User: The target is a response regulatory domain-containing protein from Nitrospirota, and the binder is a nanobody.
Target sequence: MSPVTNGKGAVLLIVEDDREMRSLLCDEFCGMGYQLREARDGDEAFLSVLQSVPDAILTDLRMPAGGDDYVSRLRTVAPQCPIVVMTAFGDARLKAQVLKAGANAYFDKPVHIAELKNCVQQLLNHGPGAEGR
Starting binder sequence: EVQLQESGGGLVQAGGSLRLSCAASGRTISDFSTGWFRQAPGKEREFVAEINGRSGRTYYADSVKGRFTISRDNAKNTVYLQMNSLKPEDTAVYYCAALRDYFDGKFYWGQGTQVTVSS

Predicted complex (target, then binder):
Amino acid sequence: MSPVTNGKGAVLLIVEDDREMRSLLCDEFCGMGYQLREARDGDEAFLSVLQSVPDAILTDLRMPAGGDDYVSRLRTVAPQCPIVVMTAFGDARLKAQVLKAGANAYFDKPVHIAELKNCVQQLLNHGPGAEGR
Amino acid sequence: EVQLQESGGGLVQAGGSLRLSCAASGRTISDFSTGWFRQAPGKEREFVAEINGRSGRTYYADSVKGRFTISRDNAKNTVYLQMNSLKPEDTAVYYCAALRDYFDGKFYWGQGTQVTVSS
Repeated sequence: MSPVTNGKGAVLLIVEDDREMRSLLCDEFCGMGYQLREARDGDEAFLSVLQSVPDAILTDLRMPAGGDDYVSRLRTVAPQCPIVVMTAFGDARLKAQVLKAGANAYFDKPVHIAELKNCVQQLLNHGPGAEGR
Repeated sequence: EVQLQESGGGLVQAGGSLRLSCAASGRTISDFSTGWFRQAPGKEREFVAEINGRSGRTYYADSVKGRFTISRDNAKNTVYLQMNSLKPEDTAVYYCAALRDYFDGKFYWGQGTQVTVSS
């Protein structure tokens, strides 16, 4: 069984409006030892972060309240929290905008789940987000 | 598995309108998200619009918001892009694309349809 060594109980907020995708993501990261919080849209995510800043955020953009200022709003209330974005139907302009707004990483769907897991782990291991722009 | 065929492209004057169609076969459009991309000569392909198959929610690039509308007709298994107030900078080959599975999945692309907007 995979013990909690990779995640070590860190709190990961997963933001995805597709129930099946959200469940799959939660299963994958729970197996790595993360404590999981879920949100179904940008408003739920923002409220969750306001109540308690997670150790990292994994979020889609194509969801209610997931517009252009969503990432910058999260960064404002969580200045050092790693934010990993994954989205379908993105392009180079969206990627640049999202990174400028404060995301630490951006993935185009479809994405290999192993790459996503490695990215989250690396960001948690390297600490506050002044790096990785 | 999923085949996409675009139609409706052509030459139109600035300020005009055009409707693109993306006919899908192999699977029902309510099972996957469908989007439009465009590529002008010498430029990278860029996102235009998306409609989520399950929810029907739509998303647009900033450059086309208020001018373009994505919609669908489930009975005809077809997604549409209504393009109004066209500008010369909208000139591009427009591609229909579909994505069902986010992990280890596959994008499906149409062949593209040329849209040319003259001043």
Both the structures and the direction of every change in binding are computed, and no measurement has confirmed them. The first step is Gly53Lys, in CDR2. What does it do?

Reply: Counting straight along the chain rather than by an antibody scheme, the binder's Gly53 has no steady contact with the target. Lys53 ranks far better and becomes the reference. Yet the lysine makes no steady contact either, so the contacts don't explain the gain. Its positive charge may be drawn at longer range to the target's nearby acids, such as Asp17, Asp18 and Glu20.

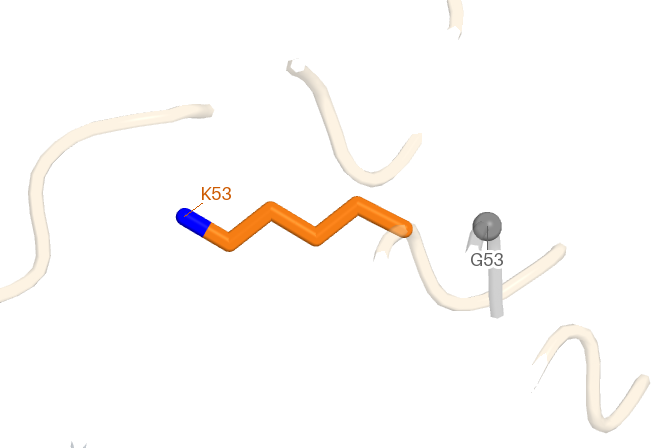
Gly53Lys, with the old side chain in gray and the new one in orange; no target residue, which would be blue, is close enough to be drawn. Each close-up shows one of several predicted models, with close polar atoms joined by dashes; some don't hold up in repeat predictions, and the text doesn't count them.

User: The next step makes four edits to that reference: Arg54Thr in CDR2, and Tyr102Lys, Asp104Gln and Gly105Ala in CDR3. What is at stake?

Reply: The binder's Arg54 forms salt bridges with the target's Asp18 and Glu20. Tyr102 lies against Met21 and Lys109, Asp104 hydrogen-bonds to His112, and both 102 and 104 pair backbone to backbone with Val111. Gly105 only grazes Pro110. The set is predicted to diminish binding by a large margin, so the reference stays. Thr54 touches nothing steadily, while Lys102 and Gln104 make only loose contacts. Losing Arg54's charge pairing probably hurts, but the four edits can't be separated here.

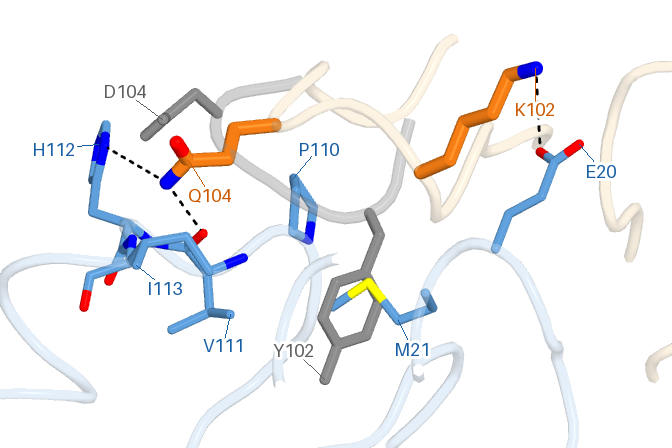
Tyr102Lys and Asp104Gln, with the old binder laid onto the new pose, near the target's Glu20, Met21, Pro110, Val111, His112 and Ile113.

User: Now a single edit to the reference, Asp104Thr in CDR3. Can threonine stand in?

Reply: Asp104 holds the target's Val111 through its backbone and His112 through a further hydrogen bond. With threonine, predicted binding is far weaker, and the edit is dropped. Thr104 keeps no steady contact, so both links are gone. Since this edit stands alone, the loss can be laid to position 104, where the acid's negative charge probably suits His112 better than a neutral side chain does.

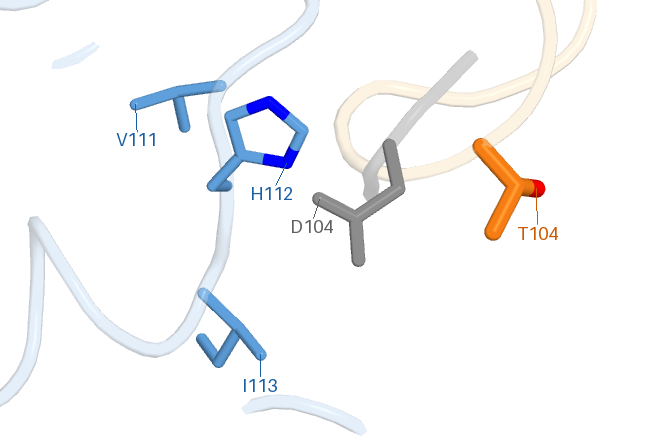
Asp104Thr beside the target's Val111, His112 and Ile113.

User: Next come three CDR3 edits together: Leu99Asp, Arg100Asn and Phe103Ile. What do the old residues do?

Reply: Leu99 rests on the target's Phe89, Lys109 and Pro110, and Phe103 sits in a greasy patch of Leu24, Leu25, Val111 and Ile113. Arg100 has no steady contact. The trio ranks worse, and the reference is kept. Asp99 still meets Ala88 and Phe89, and Ile103 stays in the patch, touching Met21 but no longer Val111. Elsewhere Lys53 gains a salt bridge with Asp18, but Arg54 loses Glu20, Arg57 loses Asp17, and Tyr102 loses its backbone bond to Val111. Those losses may outweigh the gain; which edit causes them is unclear.

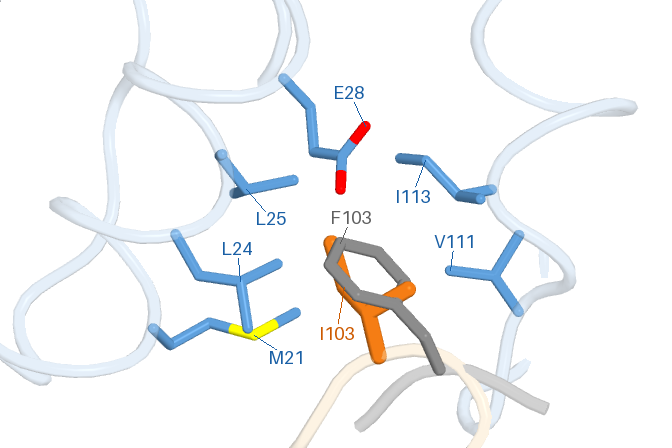
Phe103Ile among the target's Met21, Leu24, Leu25, Glu28, Val111 and Ile113.

User: The reference then takes four neighboring CDR3 edits: Tyr102Gln, Phe103Leu, Asp104Asn and Gly105Leu. How does that go?

Reply: These positions hold the contacts already described: Tyr102 on Met21 and Lys109, Phe103 in the greasy patch, Asp104 bonded to Val111 and His112, and Gly105 grazing Pro110. The combination is expected to hurt badly and isn't adopted. Gln102 keeps its neighbors but not the backbone bond, Leu103 reaches only Leu24 and Ile113, and Asn104 loses both hydrogen bonds. A new salt bridge from the binder's Glu46 to the target's Arg93 doesn't rescue it. Asparagine is close to aspartate in size but uncharged, so lost charge at 104 may be part of the problem.

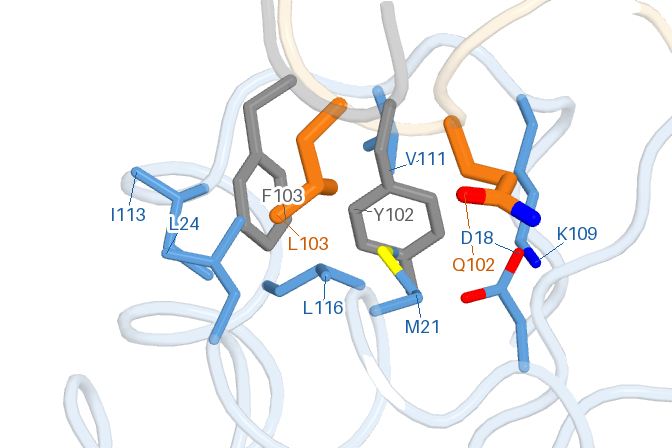
Phe103Leu and Tyr102Gln near the target's Asp18, Met21, Leu24, Lys109, Val111, Ile113 and Leu116.

User: What about Arg57Ala in CDR2 with Asp104Ala and Gly105Lys in CDR3?

Reply: Arg57 makes a salt bridge with the target's Asp17 and lies against Pro64; Asp104 and Gly105 are as before. This version ranks far worse, leaving the reference unchanged. The model can't settle on how the two proteins fit together, so there are no new contacts to trust. Two charged side chains that bond to the target are cut back to alanine, a plausible cause, though the edits aren't tested apart.

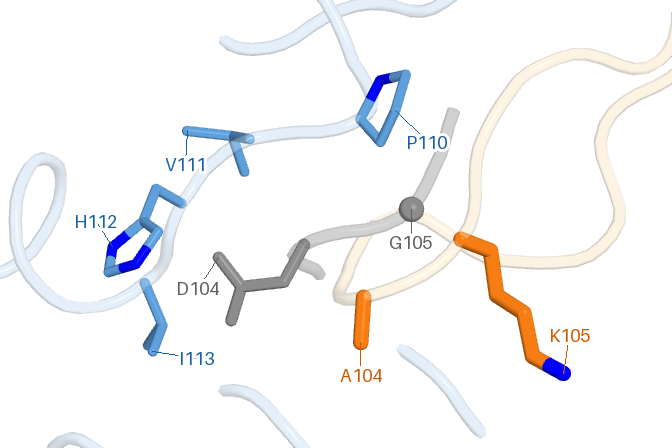
Asp104Ala and Gly105Lys near the target's Pro110, Val111, His112 and Ile113.

User: Tyr102Ala is tried alone next. Does the ring matter?

Reply: Tyr102 touches Met21 and Lys109 and shares a backbone hydrogen bond with Val111. Without the ring, predicted binding is about the same, so the reference stands. Ala102 keeps all of those contacts, although Arg57 loses its salt bridge with Asp17. The ring seems to add little, perhaps because the hydrogen bond belongs to the backbone, which alanine also has.

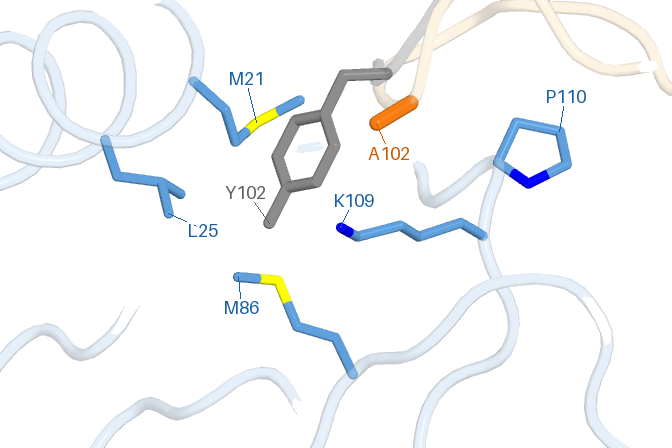
Tyr102Ala near the target's Met21, Leu25, Met86, Lys109 and Pro110.

User: And Ile29Leu, in CDR1?

Reply: Ile29 has no steady contact with the target, and neither does Leu29. The two designs rank about level, and the reference is retained. That fits a swap between greasy side chains of equal size, away from the interface.

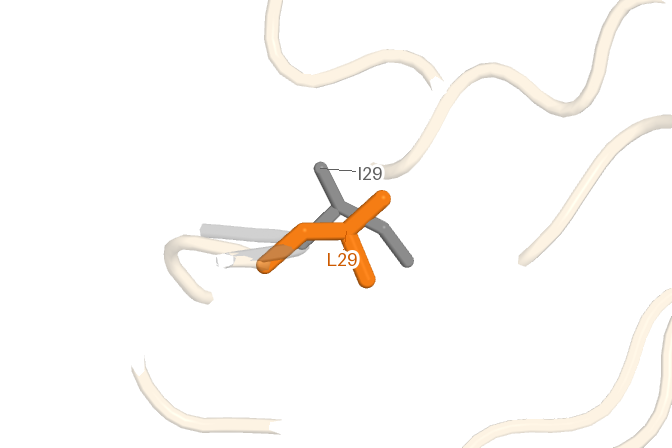
Ile29Leu in CDR1, with no target residue close enough to be drawn.

User: Still in CDR1, Gly35Lys puts a long side chain where there was none. What is there?

Reply: Gly35 just brushes the target's Phe89. Lysine here is predicted to diminish binding severely, so glycine stays in the reference. The model finds no arrangement of the complex it trusts, which leaves no contacts to compare. A bulky, charged side chain probably doesn't fit so close to an aromatic ring.

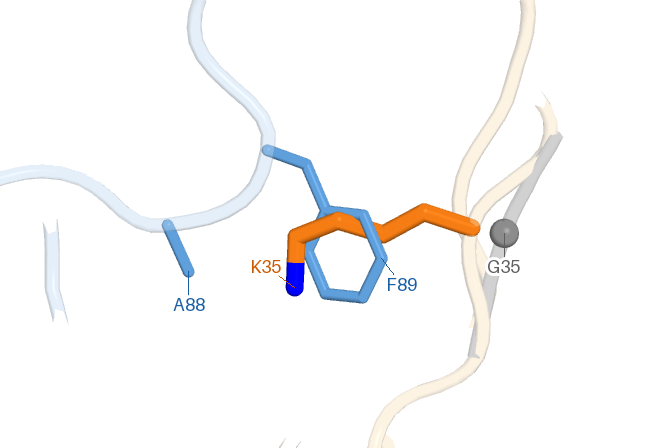
Gly35Lys, with the variant laid onto the earlier design's pose, beside the target's Ala88 and Phe89.

User: Now four edits at once: Ser33His in CDR1, Asn52Lys in CDR2, and Tyr102Arg and Phe103Ile in CDR3. What do they replace?

Reply: Ser33 sits on the target's Phe89, Asn52 touches nothing steadily, and Tyr102 and Phe103 have the roles given earlier. The set is predicted to boost binding and becomes the new reference. His33 stays on Phe89. Lys52 forms salt bridges with Asp17 and Asp60, and its side chain also bonds to the backbone of Arg62. Arg102 pairs with Glu16 and Asp60 while keeping the backbone bond to Val111, and Ile103 fills the greasy patch. The two new positive charges facing target acids are a likely source of the gain, but no single edit has earned it.

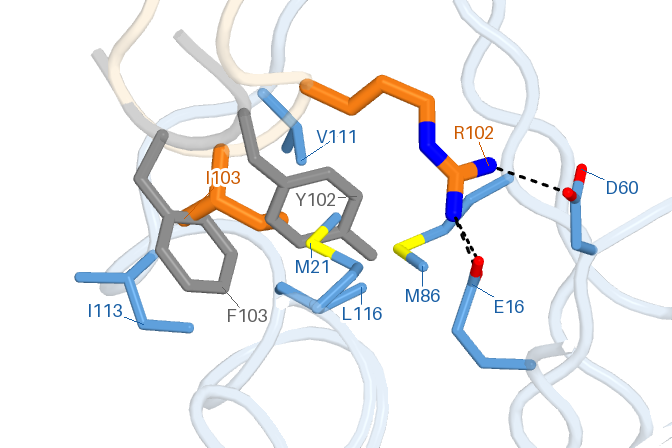
Phe103Ile and Tyr102Arg near the target's Glu16, Met21, Asp60, Met86, Val111, Ile113 and Leu116.

User: From this new reference, the next step is Arg102Tyr, Ile103Phe, Asp104Glu and Phe107Gln, all in CDR3. What changes?

Reply: Arg102 and Ile103 are as just described. Asp104 bonds to Val111, His112 and the backbone of Ile113, and Phe107 rests on Ala88, Phe89 and Pro110. The foursome ranks worse and isn't carried forward. Tyr102 gives up the salt bridges, Phe103 touches the same patch as Ile103, Glu104 loses His112, and Gln107 keeps only Phe89. Arg54 also loses its salt bridge with Asp18. Less charge pairing with the target's acids is one likely reason among several.

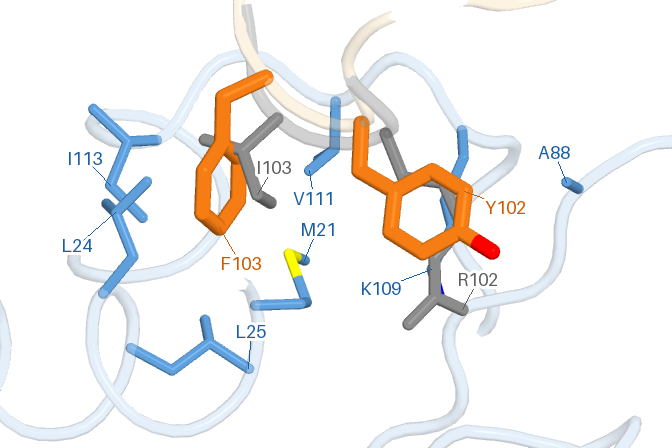
Ile103Phe and Arg102Tyr near the target's Met21, Leu24, Leu25, Ala88, Lys109, Val111 and Ile113.

User: Then His33Thr in CDR1 joins Leu99Asp and Phe107Leu in CDR3. How do these fare together?

Reply: All three old residues touch the target's Phe89; Leu99 also meets Pro110, and Phe107 meets Ala88 and Pro110. Predicted binding is stronger with the edits, and this design is the new reference. Thr33 stays on Phe89, Leu107 covers Phe89 and Lys109, and Asp99 forms a salt bridge with Lys109. There are costs: Lys52 loses its salt bridge with Asp17, and Arg102 loses its one with Glu16. The opposite charges of Asp99 and Lys109 offer a sensible explanation. Asp99 had no such bridge in the earlier trio that ranked worse, so its value may depend on its surroundings.

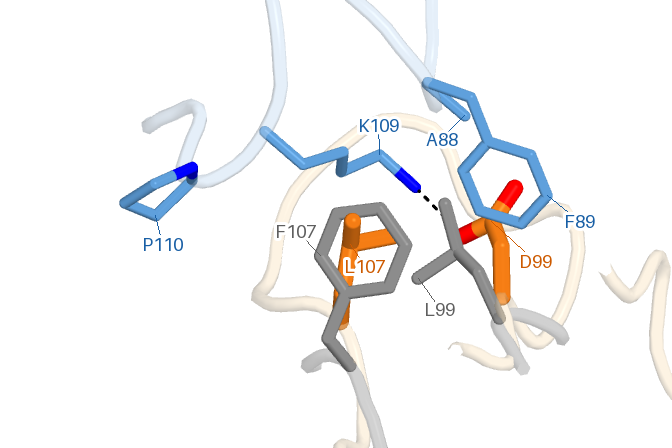
Leu99Asp and Phe107Leu near the target's Ala88, Phe89, Lys109 and Pro110.

User: Gly105Val is next, a lone CDR3 edit to that reference. Is there room?

Reply: Gly105 now shares a backbone-to-backbone hydrogen bond with the target's Val111. Valine is expected to hurt, and the reference holds. Val105 loses that bond and makes only loose contact with Lys109 and Pro110. Nearby, Asp104 comes away from His112 and Leu107 from Lys109, while Lys52 regains Asp17. Valine's extra bulk probably shifts the loop.

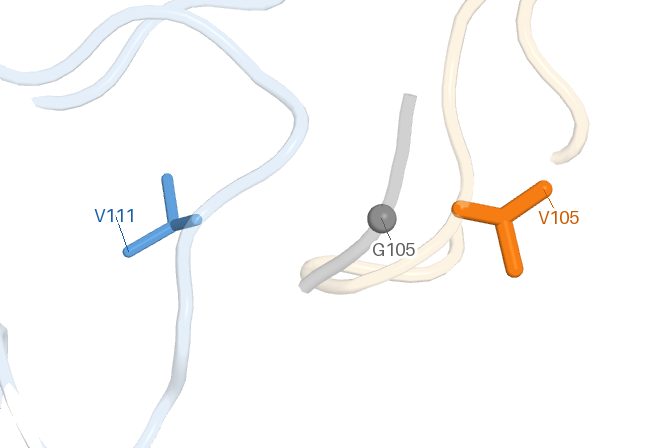
Gly105Val beside the target's Val111.

User: What of Asp101Glu, Ile103Tyr and Asp104Ser, also in CDR3?

Reply: Asp101 sits uncomfortably near the target's Asp18, a like charge. Ile103 is buried against Leu24, Leu25, Glu28 and Ile113, and Asp104 lies on Val111, His112 and Ile113. Together the edits make predicted binding much weaker, and they are set aside. Glu101 now nears both Glu16 and Asp18, Tyr103 keeps only Ile113, and Ser104 holds nothing steadily. Tyrosine's larger, more polar side chain may suit the greasy patch poorly, though its share of the loss is unknown.

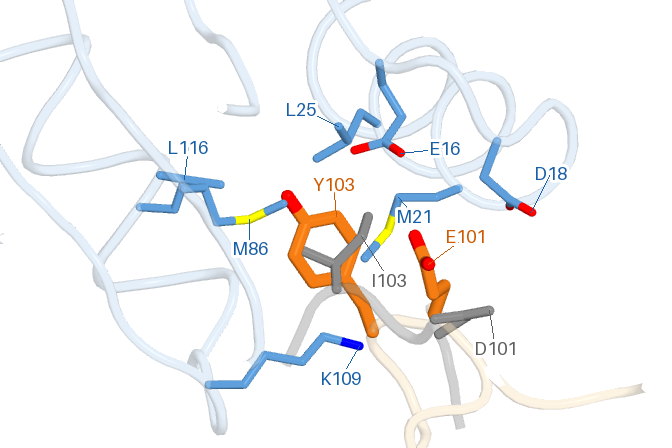
Ile103Tyr and Asp101Glu near the target's Glu16, Asp18, Met21, Leu25, Met86, Lys109 and Leu116.

User: And Thr34Trp in CDR1, Tyr59Gly in CDR2 and Arg102Asp in CDR3?

Reply: Thr34 only skims the target's Phe89. Tyr59 lies on Arg62 and Met63, and its side chain bonds to the backbone of Met63. Arg102 bonds to Lys109 through its own backbone. The trio ranks far worse, so the reference remains. Trp34 gains little, Gly59 has no steady contact, and Asp102 merely grazes Met21. Glycine has no side chain to replace tyrosine's contacts, which likely accounts for some of the loss.

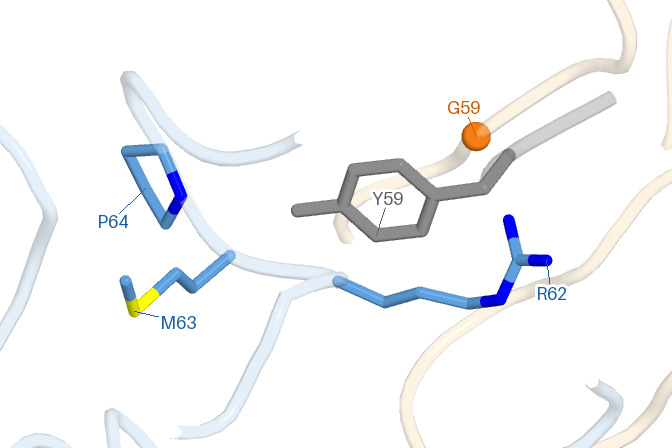
Tyr59Gly near the target's Arg62, Met63 and Pro64.

User: Which design comes out on top, and what does this target want from a binder?

Reply: The best is the design that took on Thr33, Asp99 and Leu107, and it ranks far better than the start.
Final binder sequence: EVQLQESGGGLVQAGGSLRLSCAASGRTISDFTTGWFRQAPGKEREFVAEIKKRSGRTYYADSVKGRFTISRDNAKNTVYLQMNSLKPEDTAVYYCAADRDRIDGKLYWGQGTQVTVSS

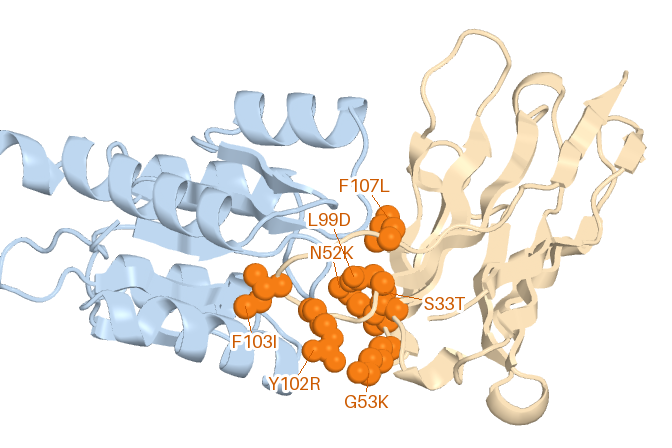
The whole final complex, with the target in pale blue, the binder in pale orange, and the side chains that differ from the start as orange spheres.

The predictions favor positive charge in CDR2, facing the target's acids. Lys53 has the clearest support, having been tested alone, though its contacts don't show why it helps. Lys52 arrived in a group that ranked better, and Arg54 and Arg57 were replaced only in groups that ranked far worse. Tyr59 also looks worth keeping, on the same kind of shared evidence.

In CDR3, the predictions favor aspartate at 104: threonine alone does great harm, and every other replacement came in a group that ranked worse. Position 105 favors glycine, since valine alone hurts. Position 103 appears to want a greasy side chain, with isoleucine in the best design, but it was never tested alone. Position 102 is more forgiving: alanine matches tyrosine, and arginine came in with a better-ranked group. Asp99 can pair with Lys109, yet it has been in both better and worse groups.

Around the target's Phe89, small Thr33 and greasy Leu107 serve in the best design. What to avoid most clearly is lysine at 35, a neutral side chain at 104, and added bulk at 105.